Our target is an SRCR domain of human scavenger receptor cysteine-rich type 1 protein M160. The site we are looking at is mostly loops, with an acidic patch alongside leucines and exposed backbone, and a short stretch of helix.

Here is the target: LRLVDGNNSCSGRVEVKFQERWGTICDDGWNLNTAAVVCRQLGCPSSFISSGVVNSPAVLRPIWLDDILCQGNELALWNCRHRGWGNHDCSHNEDVTLTCY

And here is our starting binder, an antibody Fv: VH: QVQLVQSGAEVKKPGASVKVSCKAFGYTFTRYDIHWVRQAPGQGLEWVGWITKKGGFTNYAQKFQGRVTMTRDTSISTAYMELSRLRSDDTAVYYCARFNPAPNTLDIWGQGTMVTVSS VL: DIQMTQSPSSVSASVGDRVTIACRASESIIIGLNWYQQRPGKAPQLLIYANSNLQSGVPSRFSGSGSGTDFTLTINSLQPEDFATYYCQQFLGYVMTFGGGTKLEIK

Modelled complex:
């Protein structure tokens, strides 16, 4: 799990590593409960969370997670509900971005 | 104009079922979850349950488990709540509401549907 | 499930008064607490989100504060349209819960 192309290590597009490849997360099902799990898993602040989608499509990366739905207290993002790795109906203009404050 | 428009009031006998509809206007229906909240006369708000934006997940308050079903039809931008085995204490106004995932709010509410259960 | 306890259950006040409404959660609210206003005969409306942020169009006389398990809604200089019922709300663990409501009545 990492945040890339942001202003610091607690900001950017959300990416997860699966089978040795970095991929993105679709914003379908995404909410602040899920965003808080990401911020906390990365050791980032979570007092205020801003979330959105990328303005430009990410190229050449798989979309690893879609309909990811966390209770909010999970220790890791992959402990949340999801459709299974690589299962999605999204495009890269739906990739999640996040800033942890 | 963003709004949720619900079906009209219903009068039912105990033991019957009711299906309330909630039609979305002015936004992309498949990008938002729908929550259902009821309010008995003179009482507070009570969460009934929710259905995710594409219908892949539902969760209901424990007291409604086994009696409520939430569905949505994306081709007509409409969500439904069906409550079965009605009893007199199910008499309430039933609201649908759009869930805004950032910042986790119910930002648009339907006008409410009065369901009256009487013998 | 996280239980939300509002106090008082009702309060009588005059136009121009300052009113504070409390909401206590049975567990820490990690994501943030929301407040709704419901005028008689109307659907609830979002007032405050994430503890302290005003929804667009909400007057600045409303403010929210608190964290963890203890939250407050404050209305400065009550107006006639503020006589309504107020609910706190949270969403954690796939379950949404509301407080029992605080009815604000004209004295």

Numbering runs sequentially along each chain. I call binder residues heavy or light, and residues without that label belong to the target. Every structure and every effect on binding here is computed rather than measured. Each round makes an edit to the best design so far, which I call the reference.

## Round 1: heavy F57Y

The likely effect of heavy F57Y, in CDR-H2, is that binding gets weaker. The phenylalanine rests against L69 and R81. Tyrosine adds only a hydroxyl, yet the variant cannot be placed reliably on the target, so we cannot see why it suffers. We keep phenylalanine.

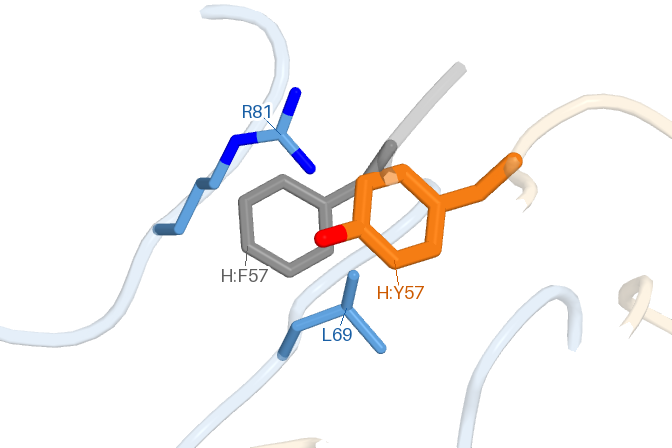
Here is heavy F57Y beside L69 and R81, with the old side chain in gray, the new one in orange and target residues in blue. The close-ups each come from a single predicted structure, whose polar contacts are dashed; some don't hold up in repeat predictions, and the text doesn't count them.

## Round 2: light Y94N

We would expect light Y94N, in CDR-L3, to bind more weakly than the reference. The tyrosine hydrogen-bonds to the L69 backbone and lies across L69, C70, Q71 and R81. The new pose is uncertain, but asparagine is probably too small to cover that surface. Tyrosine stays.

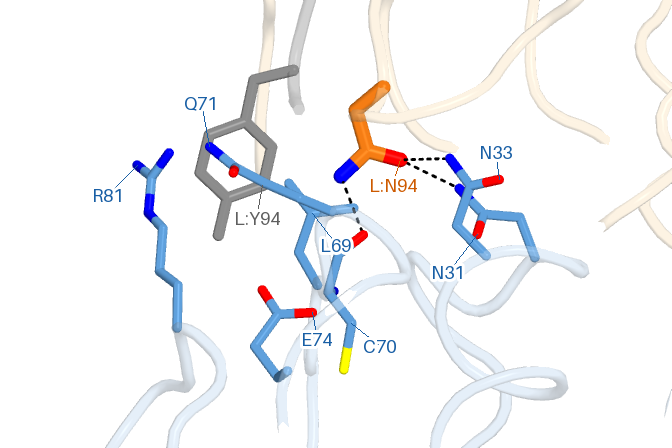
Light Y94N appears with target residues including L69, C70, Q71 and R81.

## Round 3: heavy K53F

Against the reference, heavy K53F loses on predicted affinity. This CDR-H2 lysine donates a hydrogen bond to the D27 backbone and runs along D28 and G29. We get no trustworthy model with phenylalanine, which has neither a side-chain donor nor a charge to suit these acidic surroundings. We set it aside.

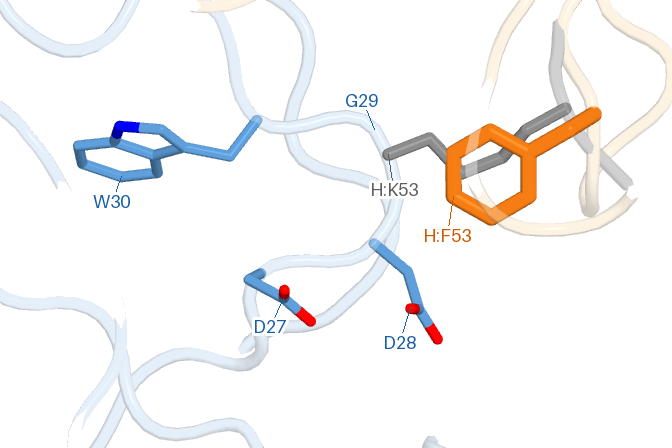
Heavy K53F is shown with D27, D28, G29 and W30.

## Round 4: heavy K53V

Heavy K53V, at the same position, is likely to weaken binding. Its contacts cannot be assigned with confidence, but a short, nonpolar valine presumably cannot replace lysine's reach to the D27 backbone. The reference is unchanged.

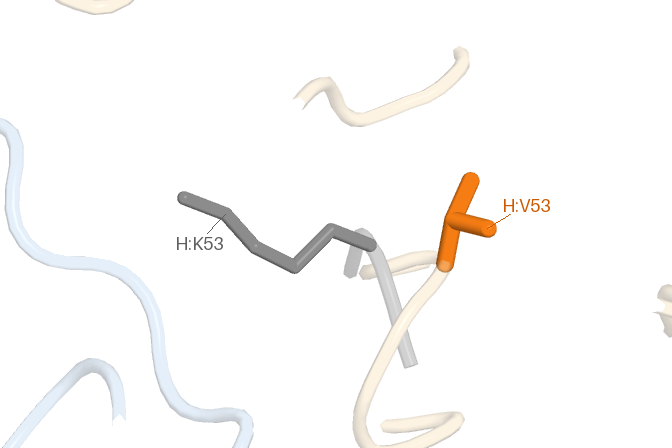
For heavy K53V, the old binder is laid onto the new pose, with no target residue close enough to draw.

## Round 5: heavy R31H

With heavy R31H, in CDR-H1, we would expect a looser hold than the reference has. The arginine forms a salt bridge with D27. Histidine is shorter and mostly neutral, so it probably gives up that pairing, although the pose is too doubtful to confirm this. We retain arginine.

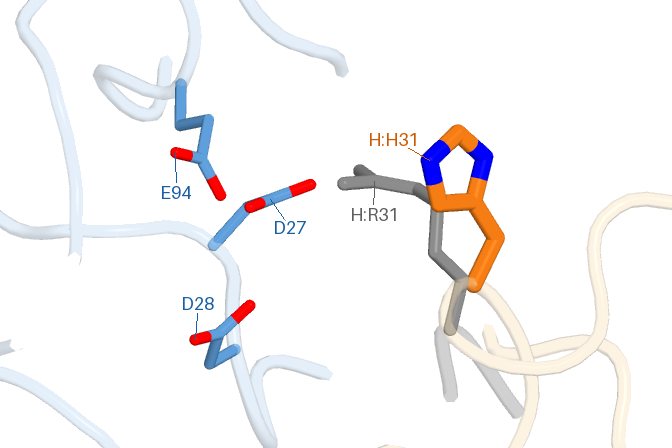
Heavy R31H is drawn with D27, D28 and E94.

## Round 6: heavy K54R

Heavy K54R, in CDR-H2, falls behind the reference on predicted affinity. The lysine leans on D28 and makes salt bridges with D28 and D89. Arginine preserves the charge but yields no dependable pose, which suggests that shape matters here too. Lysine stays.

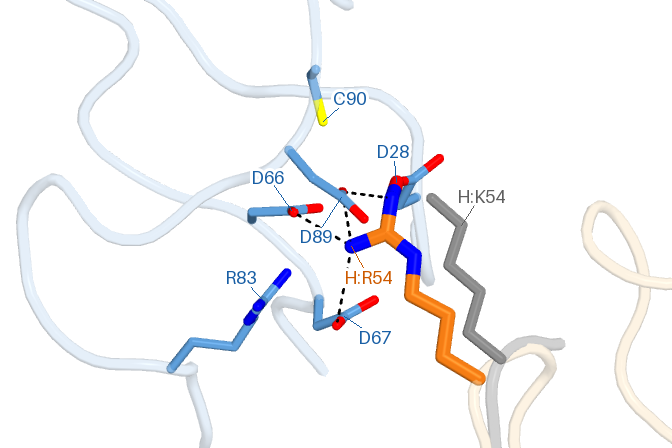
Heavy K54R appears among target residues including D28, D66, D67 and D89.

## Round 7: heavy K53R

The likely effect of heavy K53R is that binding gets stronger. Arginine keeps the hydrogen bond to the D27 backbone and the packing against D28 and G29, and it adds a hydrogen bond to the W30 backbone. Elsewhere, light A50 comes against F48.

Taken with phenylalanine and valine, this suggests a position suited to a long, positive donor, with arginine's broad tip reaching more backbone than lysine can. This variant becomes the reference.

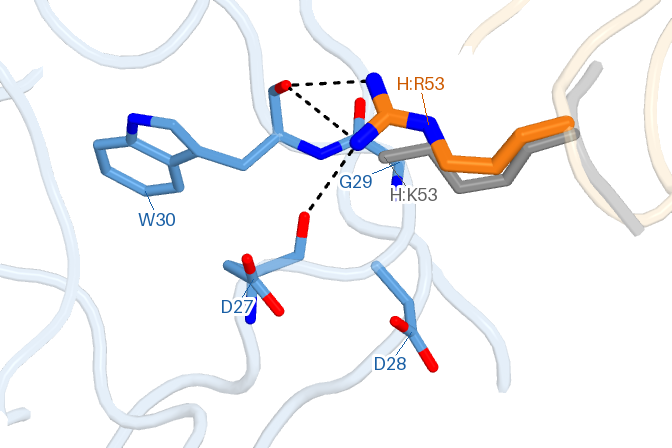
Heavy K53R is shown with D27, D28, G29 and W30.

## Round 8: heavy G56R

We would expect heavy G56R, also in CDR-H2, to bind more tightly than the reference. Glycine only grazes R81. Arginine forms salt bridges with D28, D66, D67 and D89, and presses against D67 and R83.

There are possible costs: R83 is also positive, and heavy K54 loses its salt bridge with D89. Placing a charge within the cluster of aspartates apparently outweighs both, and we carry the edit forward.

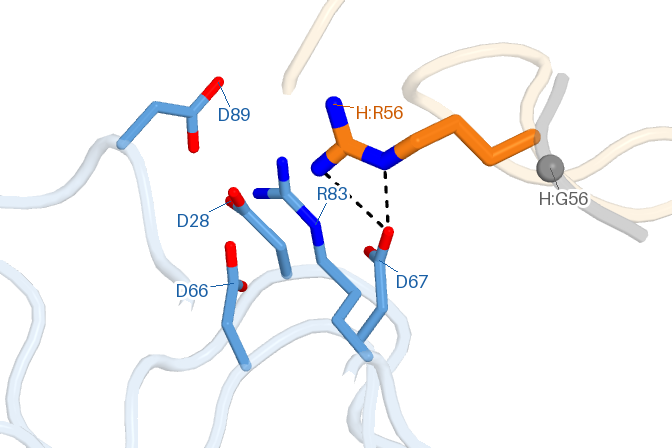
Heavy G56R is drawn with D28, D66, D67, R83 and D89.

## Round 9: heavy P103Y

Against the reference, heavy P103Y wins on predicted affinity. This CDR-H3 proline hardly reaches L32, whereas tyrosine settles against F48. Burying aromatic surfaces against each other is a plausible source of the gain, though removing proline may also let the loop adjust. The edit joins the reference.

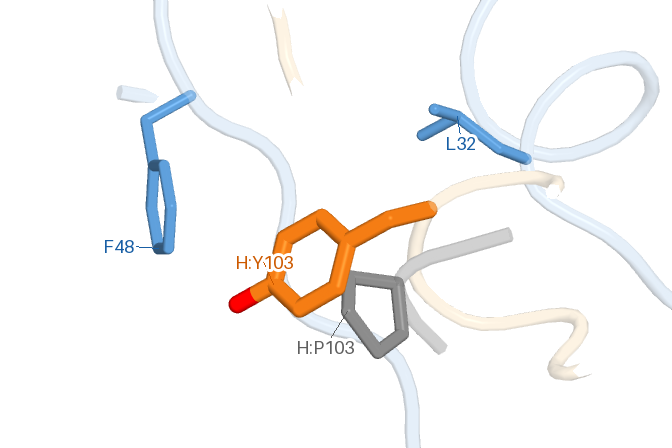
Heavy P103Y appears with L32 and F48.

## Round 10: light L92K

Light L92K, in CDR-L3, likely makes binding neither stronger nor weaker. Leucine sits against G72, while lysine merely brushes N33, Q71 and N73. Light I30 also loses its packing with N73. These contacts seem to count for little, and with no clear gain we keep leucine.

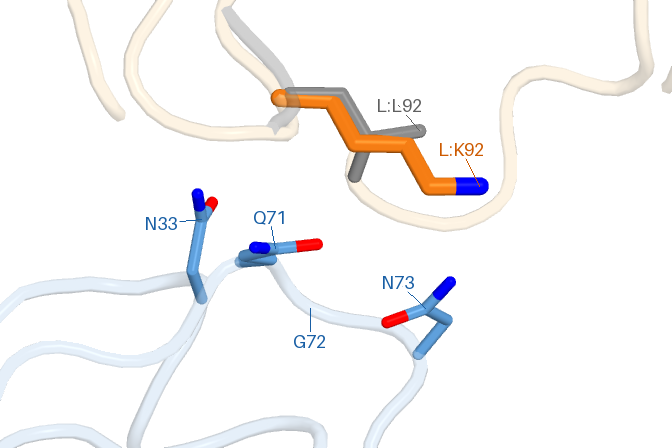
Light L92K is shown with N33, Q71, G72 and N73.

## Round 11: heavy A102Y

We would expect heavy A102Y, in CDR-H3, to bind about as tightly as the reference. Alanine has only a glancing contact with L32. Tyrosine lies against S51 and G52, and light A50 picks up contact with F48, but heavy R56 loses its D66 salt bridge and its packing with R83. The gains and losses may cancel. Alanine stays.

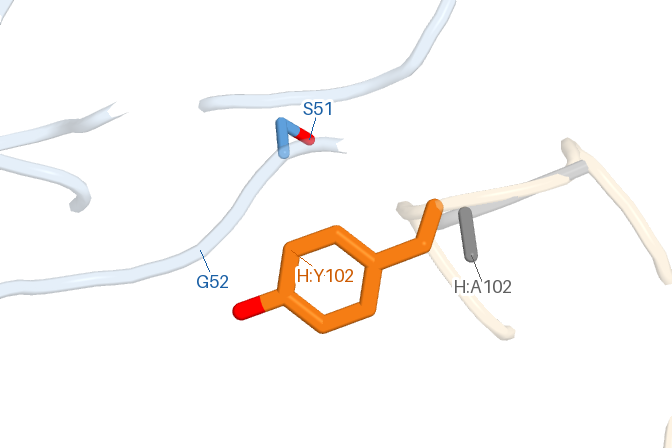
Heavy A102Y is drawn with S51 and G52.

## Round 12: heavy P101I

Against the reference, heavy P101I loses by a wide margin on predicted affinity. This CDR-H3 proline fits against N31, and its backbone hydrogen-bonds to the backbone of L32. With isoleucine, no convincing arrangement of the complex emerges. My inference is that the proline ring holds the loop in the shape this pairing needs. We keep proline.

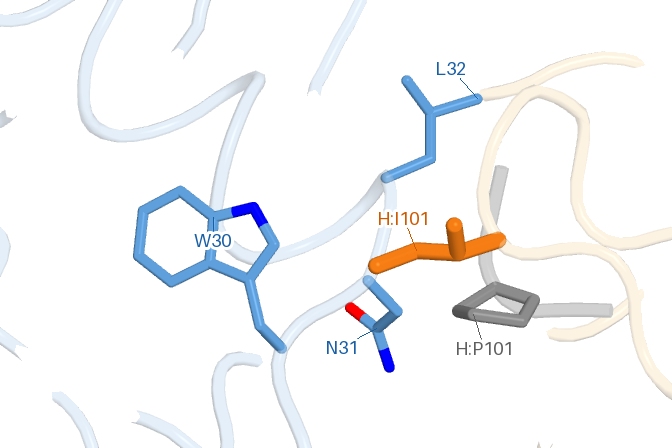
Heavy P101I appears with W30, N31 and L32.

## Round 13: heavy F57Y

Made on the present reference, heavy F57Y is again likely to weaken binding. This time we can see the tyrosine, resting on L69 and R81 as phenylalanine does. Heavy R31 gains a salt bridge with E94, while heavy R56 stops packing against R83. Those shifts do not clearly explain the result. Phenylalanine stays.

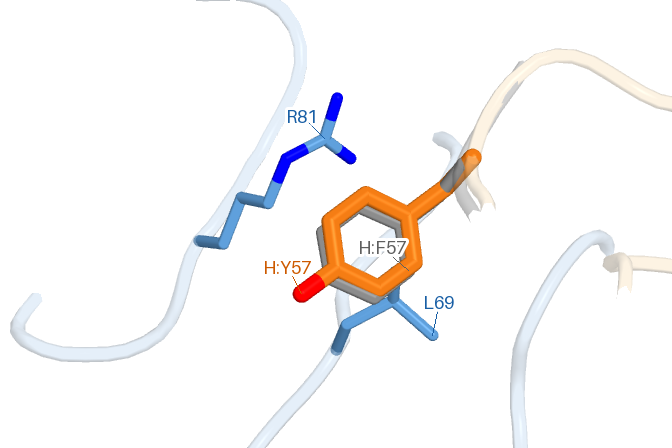
Heavy F57Y is shown with L69 and R81.

## Round 14: heavy K54Y

We would expect heavy K54Y to bind more weakly than the reference. Lysine's packing and salt bridge with D28 give way to faint contacts with D28 and D67. The neighbors change too: heavy R53 loses its hydrogen bonds to the D27 and W30 backbone, and heavy R56 loses its salt bridge with D66.

Since arginine also falls short here, the position seems to need lysine's slender shape as well as its charge. We leave it alone.

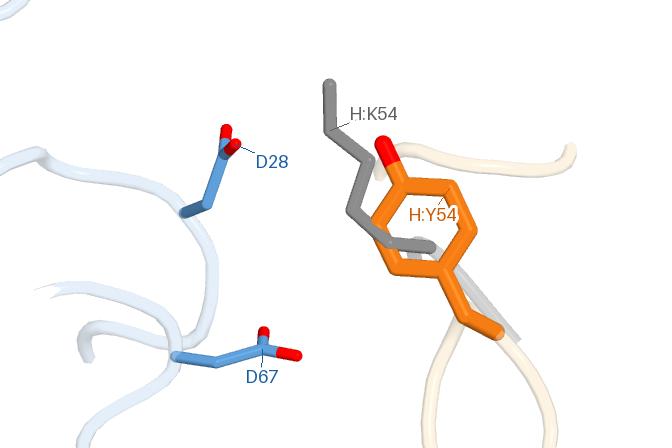
Heavy K54Y is drawn with D28 and D67.

## Round 15: light G93N

Light G93N, in CDR-L3, roughly ties with the reference on predicted affinity. Glycine and asparagine make the same main-chain hydrogen bond to the Q71 backbone, which may be why the side chain matters little. Heavy F99 gains packing with N31, and light L92 loses it with G72. We stay with glycine.

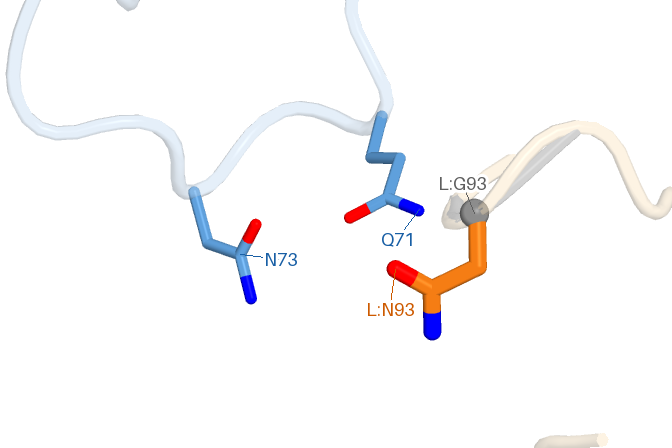
Light G93N appears with Q71 and N73.

## Round 16: heavy F57R

The likely effect of heavy F57R is that binding gets much weaker. Arginine still meets L69, and it lies against D67 and hydrogen-bonds to its backbone, but the packing with R81 is gone. Elsewhere, heavy K54 gains a salt bridge with E94 and light L92 comes away from G72.

The new polar contacts apparently cannot replace a nonpolar ring across L69 and R81, a preference that would also fit the tyrosine results. We keep phenylalanine.

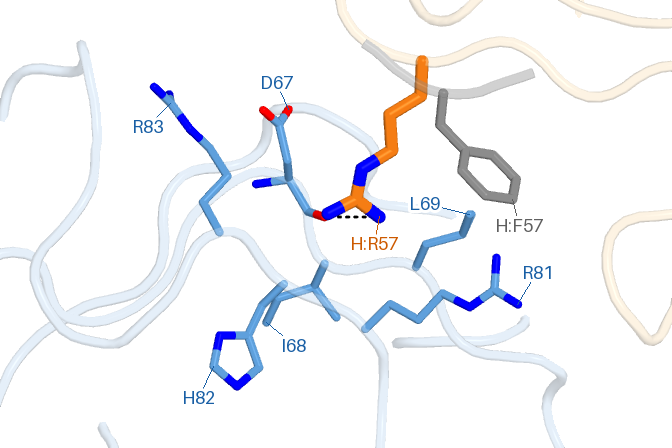
Heavy F57R is shown among target residues including D67, L69, R81 and R83.

## The overall picture

The best design of the series is the reference from round 9, carrying heavy K53R, G56R and P103Y. It ranks far above the start in predicted binding, and its interface is modelled with confidence.

Here is its sequence: VH: QVQLVQSGAEVKKPGASVKVSCKAFGYTFTRYDIHWVRQAPGQGLEWVGWITRKGRFTNYAQKFQGRVTMTRDTSISTAYMELSRLRSDDTAVYYCARFNPAYNTLDIWGQGTMVTVSS VL: DIQMTQSPSSVSASVGDRVTIACRASESIIIGLNWYQQRPGKAPQLLIYANSNLQSGVPSRFSGSGSGTDFTLTINSLQPEDFATYYCQQFLGYVMTFGGGTKLEIK

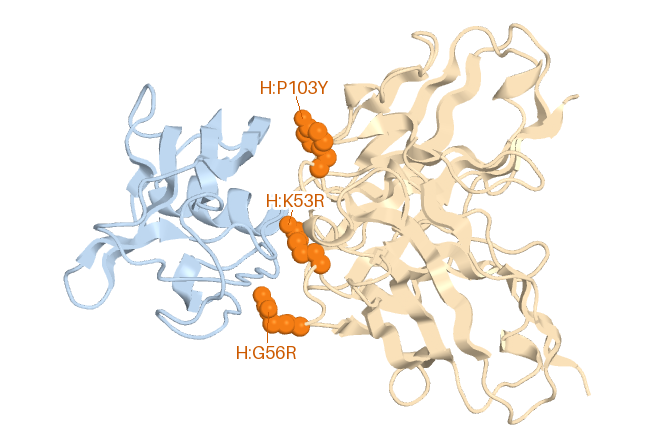
This is the whole final complex, with the target in pale blue, the binder in pale orange and the side chains that differ from the start as orange spheres.

So what does this target want? At the acidic patch, the predictions favor particular positive side chains: arginine at heavy 31 for D27, arginine at heavy 53 for the D27 and W30 backbone, lysine at heavy 54 for D28, and arginine at heavy 56 for D28, D66, D67 and D89.

Beyond that patch they favor rings: phenylalanine at heavy 57 and tyrosine at light 94 around L69, tyrosine at heavy 103 against F48, and proline at heavy 101 beside N31 and L32. Heavy 102, light 92 and light 93 tolerate the edits tried, without a predicted gain.

The predictions argue against removing those positive charges, treating lysine and arginine as interchangeable, or shrinking light Y94. They also disfavor a hydroxyl at heavy 57, and they weigh most heavily against arginine there and isoleucine in place of heavy P101.